Tuning a nanobody against a Campylobacter thioredoxin family protein

The surface this nanobody covers is built mainly from two helical stretches and their neighboring loops, where leucines lie among charged lysines and glutamates. It belongs to our target, a thioredoxin family protein from Campylobacter.

Target sequence: MFKFFKKKELKCACNASKLSSAPKSFEGEITSIKVLGTGCKSCNELNENCKSALKELGLGLEVEYIKDISVIASYGVLSVPALVVNEAVLSAGRALSKSEIKELLSKA

Starting nanobody, 121 residues: DVQLVESGGGLVQAGGSLRLSCAASGFTVSDGGIYWGRQAPGKGREWVSDISIDGSTTYYASSVKGRFTISRDNAKNTLYLQMNNLKPEDTALYYCVKYQQVRRYTIRKVWGQGTQVTVSS

Here is the predicted structure of the unmutated complex.
């Protein structure tokens, strides 16, 4: 599909400071947390920061690190790394800090 | 069962200070997963401050950084928010939230009733 050409442009956001501004509004229980990433430095950093944030919150939910490009493309993100909670993309395009992750999780 | 009771709110002049308390029961505050939030009238919920499970690191929303200080007293099972240099825009219902893991794969939030802070200009 034409989006595969756009996915060739999907890069690790090692030097980017772009934050996802998409509304992240969900109510209720958190049942899944995923990091979408191709394995670059900032993708690994987001994954590690998510795991660390959950540990700091005393929570046992596992972070799923999705590296399969066709699965990543199915979320419609323009850049990685991306944070997905309950199948909603909360952020894309940079490694979030632990503080930023905690803030995003609080928005329910 | 998890319960959170906030206190210490009130009416204060701009530039003033208040100290909020969040008394917890049904869990130990040093287990983590507890934070301060606030909601101004007609606005969405805003995360305000968090403290790491070991108590060594504190985190703040940019709107309150340098003015608010989170702390915790494990012996009293209580979370605190010291609010200095209060501004009218800090007027809100302040509440604690506890992440509660109900199953291995499910996390929910438990909310306190909140304590009202009103800052007059």
């Amino acid at each position: 599909m034409f989006k595969f050409f756009k996915k060739k442009e999907l890069k690790c956001a090692c030097n980017a400071s772009k934050l996802s501004s998409a509304p992240k509004s969900f109510e209720g229980e958190i049942t899944s947390i995923k990091v979408l990433g191709t394995g670059c430095k900032s993708c690994n950093e987001l994954n590690e920061n998510c795991k660390s944030a959950l540990k700091e919150l005393g929570l046992g939910l596992e972070v799923e690190y999705i590296k399969d490009i066709s699965v990543i493309a199915s979320y419609g993100v323009l850049s990685v790394p991306a944070l997905v909670v309950n199948e909603a993309v909360l952020s894309a395009g940079r490694a979030l800090s632990k503080s930023e992750i905690k803030e995003l999780l609080s928005k329910a | 069962d998890v319960q959170l009771v906030e206190s210490g709110g009130g009416l204060v002049q701009a530039g003033g200070s208040l100290r909020l308390s969040c008394a917890a029961s049904g869990f130990t505050v040093s287990d983590g997963g507890i934070y301060w939030g606030r909601q101004a009238p007609g606005k969405g919920r805003e995360w305000v401050s968090d403290i790491s499970i070991d108590g060594s690191t504190t985190y703040y929303a940019s709107s309150v950084k340098g003015r608010f200080t989170i702390s915790r007293d494990n012996a009293k099972n209580t979370l605190y928010l010291q609010m200095n240099n209060l501004k009218p825009e800090d007027t809100a219902l302040y509440y604690c939230v506890k992440y509660q893991q109900v199953r291995r794969y499910t996390i929910r939030k438990v909310w306190g009733q909140g304590t009202q802070v009103t800052v007059s200009s």

Residues are numbered sequentially along each chain, with no antibody numbering scheme, and CDR1, CDR2 and CDR3 are the binder's three variable loops. However believable they look, the structures and binding effects here are all computed, and none is measured. Each variant is made from, and compared with, the best design so far, which I call the baseline.

Would dropping Y35S from the panel mean missing a better binder? No, predicted binding declines. The binder's Y35, in CDR1, rests against target S106, and with serine there the complex has no reliable pose. Serine keeps a hydroxyl but probably lacks the reach of the tyrosine ring.

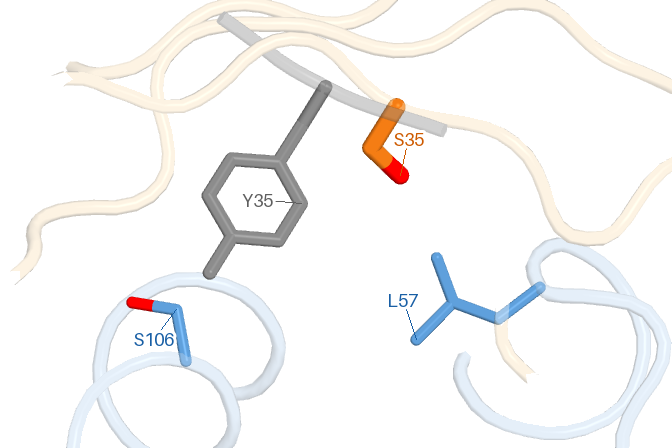
Y35S near target L57 and S106, with the old side chain in gray, the new one in orange and target residues in blue. Throughout, dashed lines are the polar contacts of just the one model drawn; only those that persist from model to model count as bonds in the text.

Is G33M worth synthesizing if the goal is tighter binding? No, it is expected to bind worse. G33 in the binder's CDR1 makes a backbone-to-backbone hydrogen bond with target L57, while the methionine variant cannot be placed with confidence. Such a close approach may leave little room for a side chain.

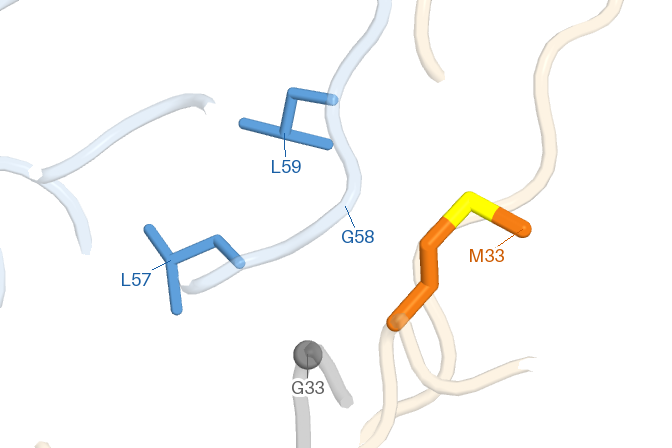
G33M with target L57, G58 and L59.

What is the expected outcome of G33Q? Greatly diminished binding. The hydrogen bond to target L57 is again at stake, and again no dependable pose emerges. Since polar glutamine and nonpolar methionine both lose out, the position seems to depend on glycine's small size or backbone flexibility.

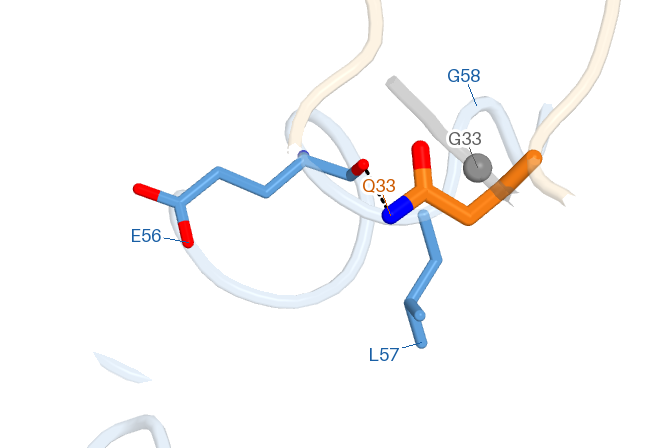
G33Q beside target E56, L57 and G58.

Is D50Y a gain-of-affinity mutation? No, it reduces predicted affinity. The binder's D50, in CDR2, lies against target K102 and forms a salt bridge with it. Tyrosine removes the negative charge and adds bulk, and either could explain why this variant has no clear binding arrangement.

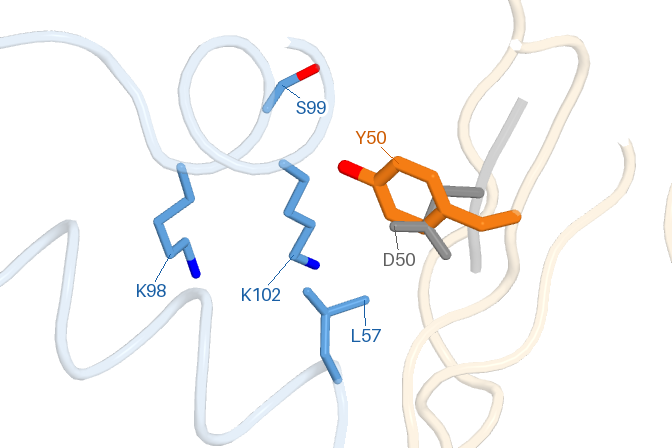
D50Y with target L57, K98, S99 and K102.

Does R103S make a better binder, a worse one or an equivalent one? A far better one, by prediction, and it becomes the baseline. Neither arginine nor serine at this CDR3 position keeps steady contact with the target, so the contacts don't explain the gain. An effect on loop shape or overall charge is possible.

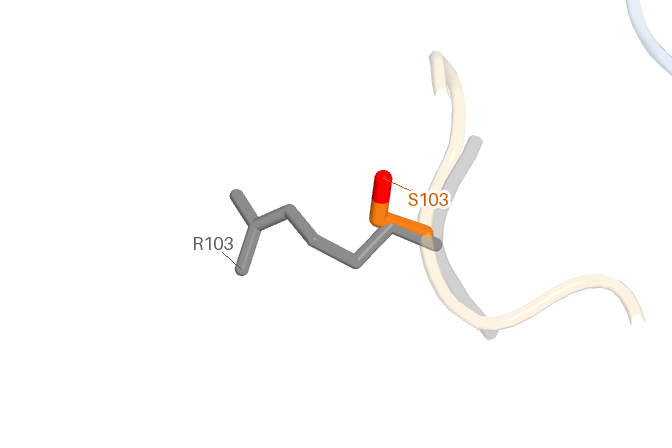
R103S, with no target residue near enough to be drawn.

Does R108Y build on what the baseline does well, or undermine it? It undermines it, with much weaker predicted binding. In the baseline, R108 of CDR3 leans on target E29 and forms a salt bridge with it. Tyrosine still touches E29, hydrogen bonds to it and also meets target F26. Elsewhere, binder Q100 gains contact with F26, while target E27 gains a salt bridge from binder R45 and a backbone hydrogen bond with binder K109. Apparently these additions do not make up for the original charge pair.

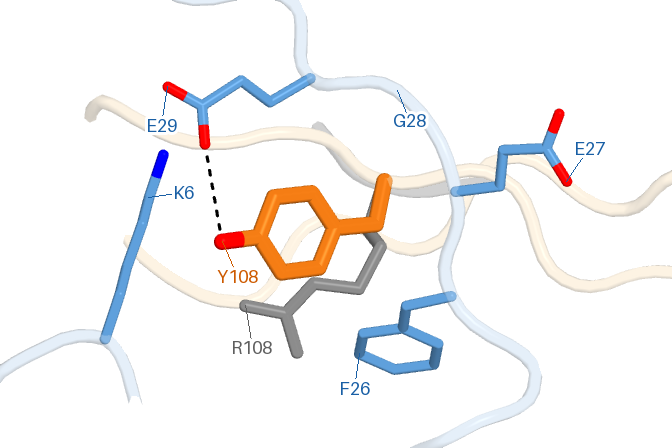
R108Y with target K6, F26, E27, G28 and E29, the old binder overlaid on the new pose.

If I leave out I107S, do I miss a better binder? No, modelled binding falls sharply. The binder's I107, in CDR3, nestles against target L59 and L61 while its backbone hydrogen bonds to that of target I30. The serine variant has no trustworthy pose, which suggests that a small polar group cannot replace this hydrophobic packing.

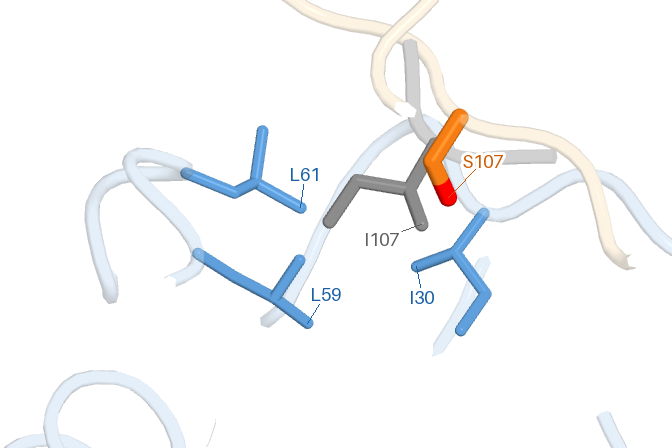
I107S with target I30, L59 and L61, the variant overlaid on the earlier design's pose.

Is a variant with both G33D and I107V worth making? No, it is predicted to bind far worse, and its placement is uncertain. Aspartate adds size and charge where the binder's backbone meets target L57, and valine shortens the side chain facing target L59 and L61. The earlier glycine replacements make G33D a suspect, but neither mutation is tested alone.

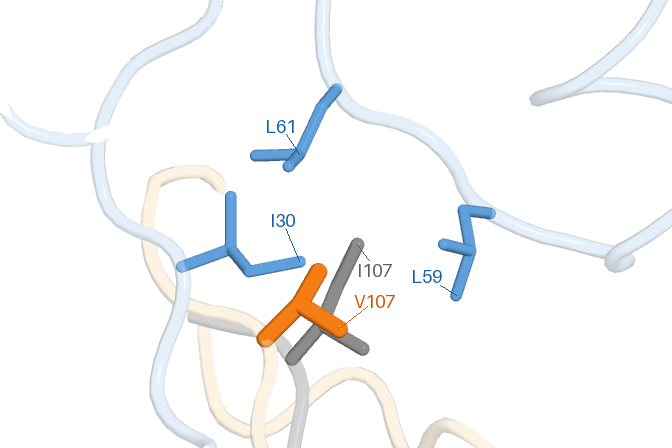
I107V with target I30, L59 and L61.

What should we expect from I53M together with Y105D? Improved binding is predicted, and both join R103S in the baseline. In CDR2, the binder's I53 lies against target E56 and G58, whereas M53 makes a backbone-to-backbone hydrogen bond with E56. In CDR3, position 105 only grazes target I30, T31 and L61, as either tyrosine or aspartate. The new hydrogen bond may help, but the credit belongs to the pair.

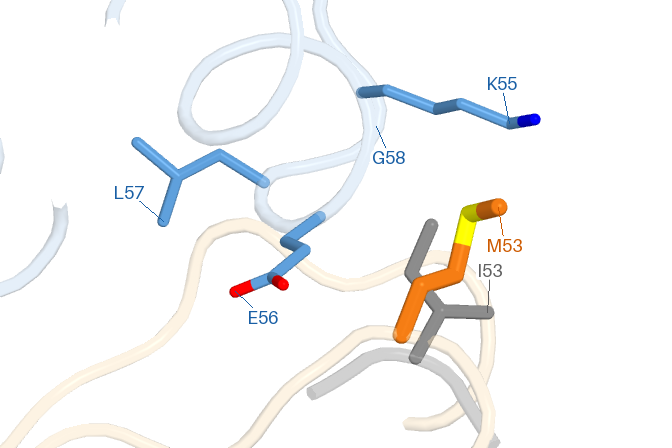
I53M with target K55, E56, L57 and G58.

Does Y99N raise affinity? No, computed affinity drops steeply. The binder's Y99, in CDR3, does two jobs: it packs against target L57, L59 and L105, and it hydrogen bonds to the target backbone at L105 and S106. Asparagine is probably too short and polar to serve the leucines, and the variant yields no convincing pose.

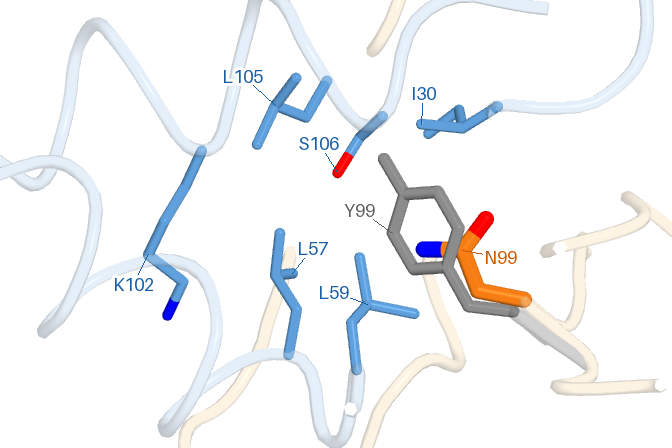
Y99N with target I30, L57, L59, K102, L105 and S106.

How does K109Y with V110S compare: better, worse or equivalent? Far worse in predicted binding, with no well-defined complex. The binder's K109, in CDR3, touches target S106 and hydrogen bonds to the target backbone at L105, S106 and A108, while binder V110 has no lasting contact. Lysine suits the exposed carbonyls at a helix end, so its loss is a plausible cause, though V110S could also disturb the loop.

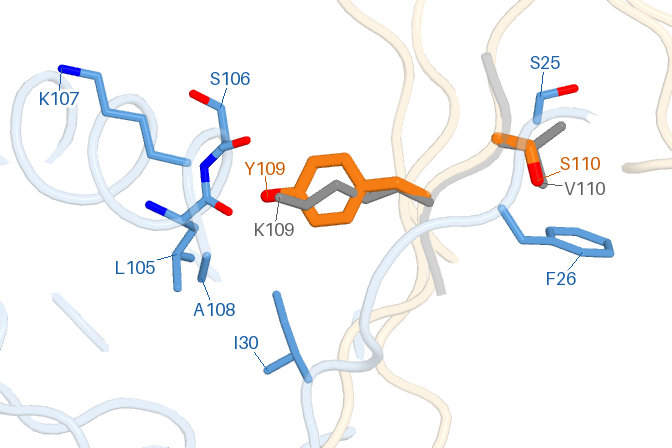
K109Y and V110S with target S25, F26, I30, L105, S106, K107 and A108, the variant overlaid on the earlier design's pose.

Does Y99L undermine the baseline or add to it? It undermines predicted binding severely. Leucine keeps contact with target L57 and L59 but loses the packing on L105 and the hydrogen bonds to L105 and S106. The binder's Y59 also loses contact with target S99 and K102. Hydrophobic character alone seems insufficient without tyrosine's length and hydroxyl.

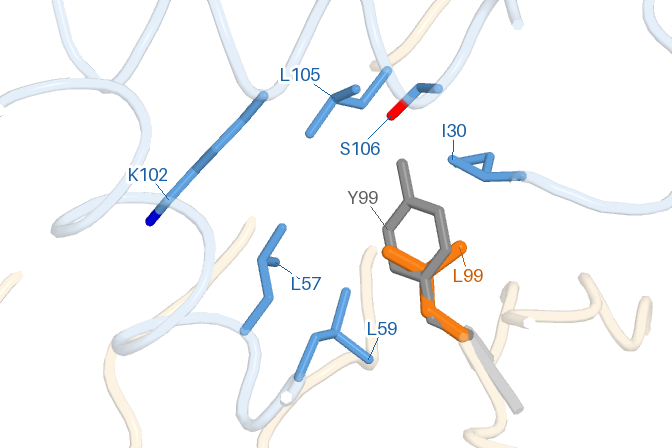
Y99L among target I30, L57, L59, K102, L105 and S106.

Would skipping I107R cost me a better binder? No, it is expected to bind much more weakly, and its pose is unresolved. Arginine brings a long, charged side chain to where isoleucine meets target L59 and L61. As with serine, the likely problem is a poor match to a nonpolar patch.

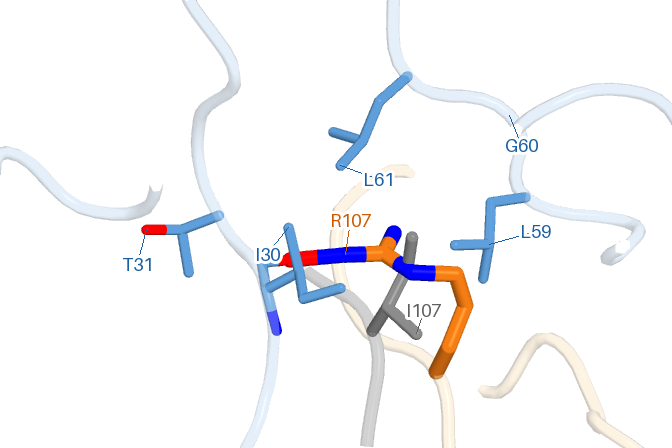
I107R with target I30, T31, L59, G60 and L61.

Is Y99R combined with R108S worth synthesizing? No, modelled binding is far worse, and no reliable complex emerges. The first mutation puts a charge where the binder's tyrosine meets the target leucines, and the second removes the salt bridge partner of target E29. Other replacements at each position are costly alone, so both may contribute.

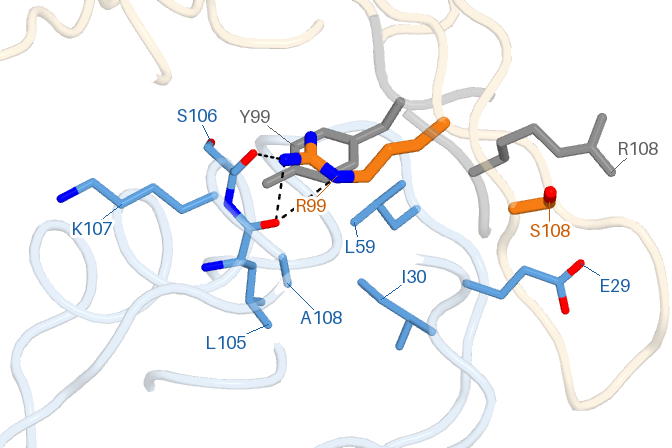
Y99R and R108S with target E29, I30, L59, L105, S106, K107 and A108.

What is the expected effect of T57N? Improved binding, so it is carried into the baseline. The binder's T57, in CDR2, has no persistent target contact, but asparagine hydrogen bonds to target E56, perhaps because its amide reaches farther than threonine's hydroxyl. Binder W47 also gains packing against target K102, and binder Y59 against target K98, suggesting a closer fit across this region.

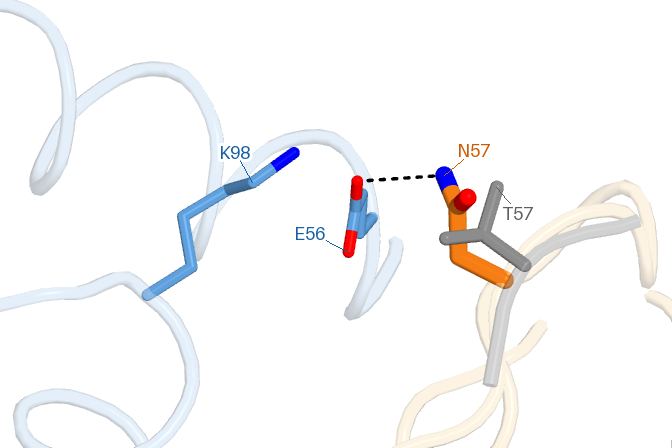
T57N with target E56 and K98.

Is Y59W a gain in affinity? No, the prediction is a large loss. The binder's Y59, in CDR2, hydrogen bonds to target E56 and K98 and lies against both, as well as S99 and K102. Tryptophan keeps only the packing on E56 and S99. Binder M53 gains packing on target E56, but binder S52 loses it, and binder W47 and D50 no longer pack against target K102. The larger ring, lacking a hydroxyl, seems to unsettle its neighbors.

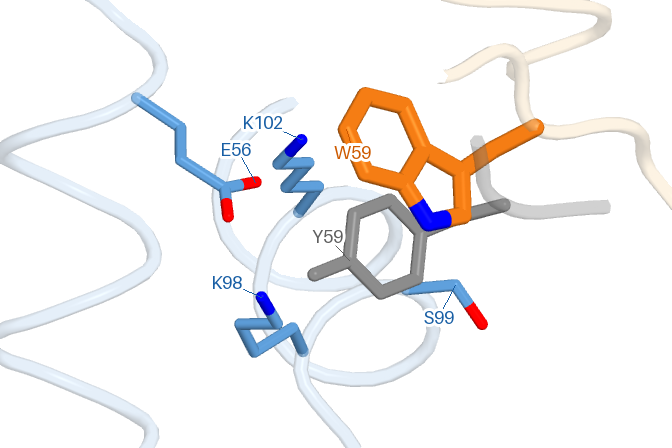
Y59W with target E56, K98, S99 and K102.

Is Y99T better, worse or about the same? It is predicted to be a far worse binder, with no dependable pose. Threonine has a hydroxyl, but is probably too short to span target L57, L59 and L105 and reach the backbone at L105 and S106 as tyrosine does.

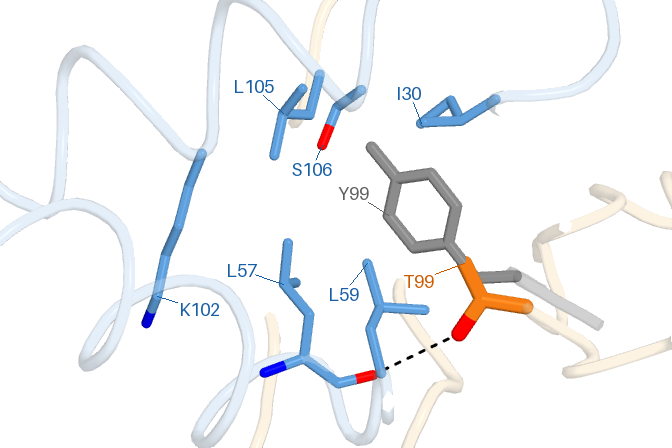
Y99T with target I30, L57, L59, K102, L105 and S106.

The best design overall carries I53M, T57N, R103S and Y105D. It is predicted to bind far better than the starting nanobody, and its interface is modelled with confidence.

Final sequence: DVQLVESGGGLVQAGGSLRLSCAASGFTVSDGGIYWGRQAPGKGREWVSDISMDGSNTYYASSVKGRFTISRDNAKNTLYLQMNNLKPEDTALYYCVKYQQVSRDTIRKVWGQGTQVTVSS

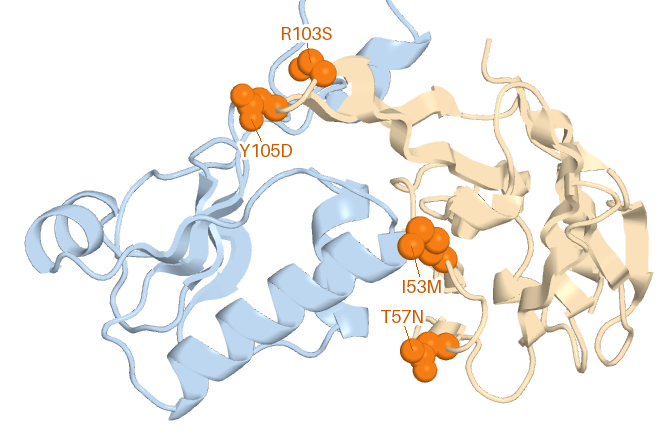
The whole final complex, with the target in pale blue, the binder in pale orange and side chains that differ from the start as orange spheres.

So what does this target want from a binder? In CDR3, the predictions favor tyrosine at 99, to cover the target leucines while hydrogen bonding to the backbone, and hydrophobic isoleucine at 107 against target L59 and L61. They favor arginine at 108 opposite target E29 and, on the weaker evidence of a double mutation, lysine at 109 by the helix end.

In CDR1, they favor glycine at 33 beside target L57 and tyrosine at 35 on target S106. In CDR2, they favor aspartate at 50 for target K102, with asparagine at 57 and tyrosine at 59 offering hydrogen bonds to target E56. Binder M53 and D105 are favored as a pair, and S103 is strongly preferred to arginine despite having no steady contact.

The changes to avoid, by these predictions, are adding a side chain at binder position 33, putting polar or charged groups in place of those that pack on the leucines, trading the salt bridges at 50 and 108 for aromatic rings, and replacing the tyrosines at 35, 59 and 99 with residues that keep only part of their chemistry.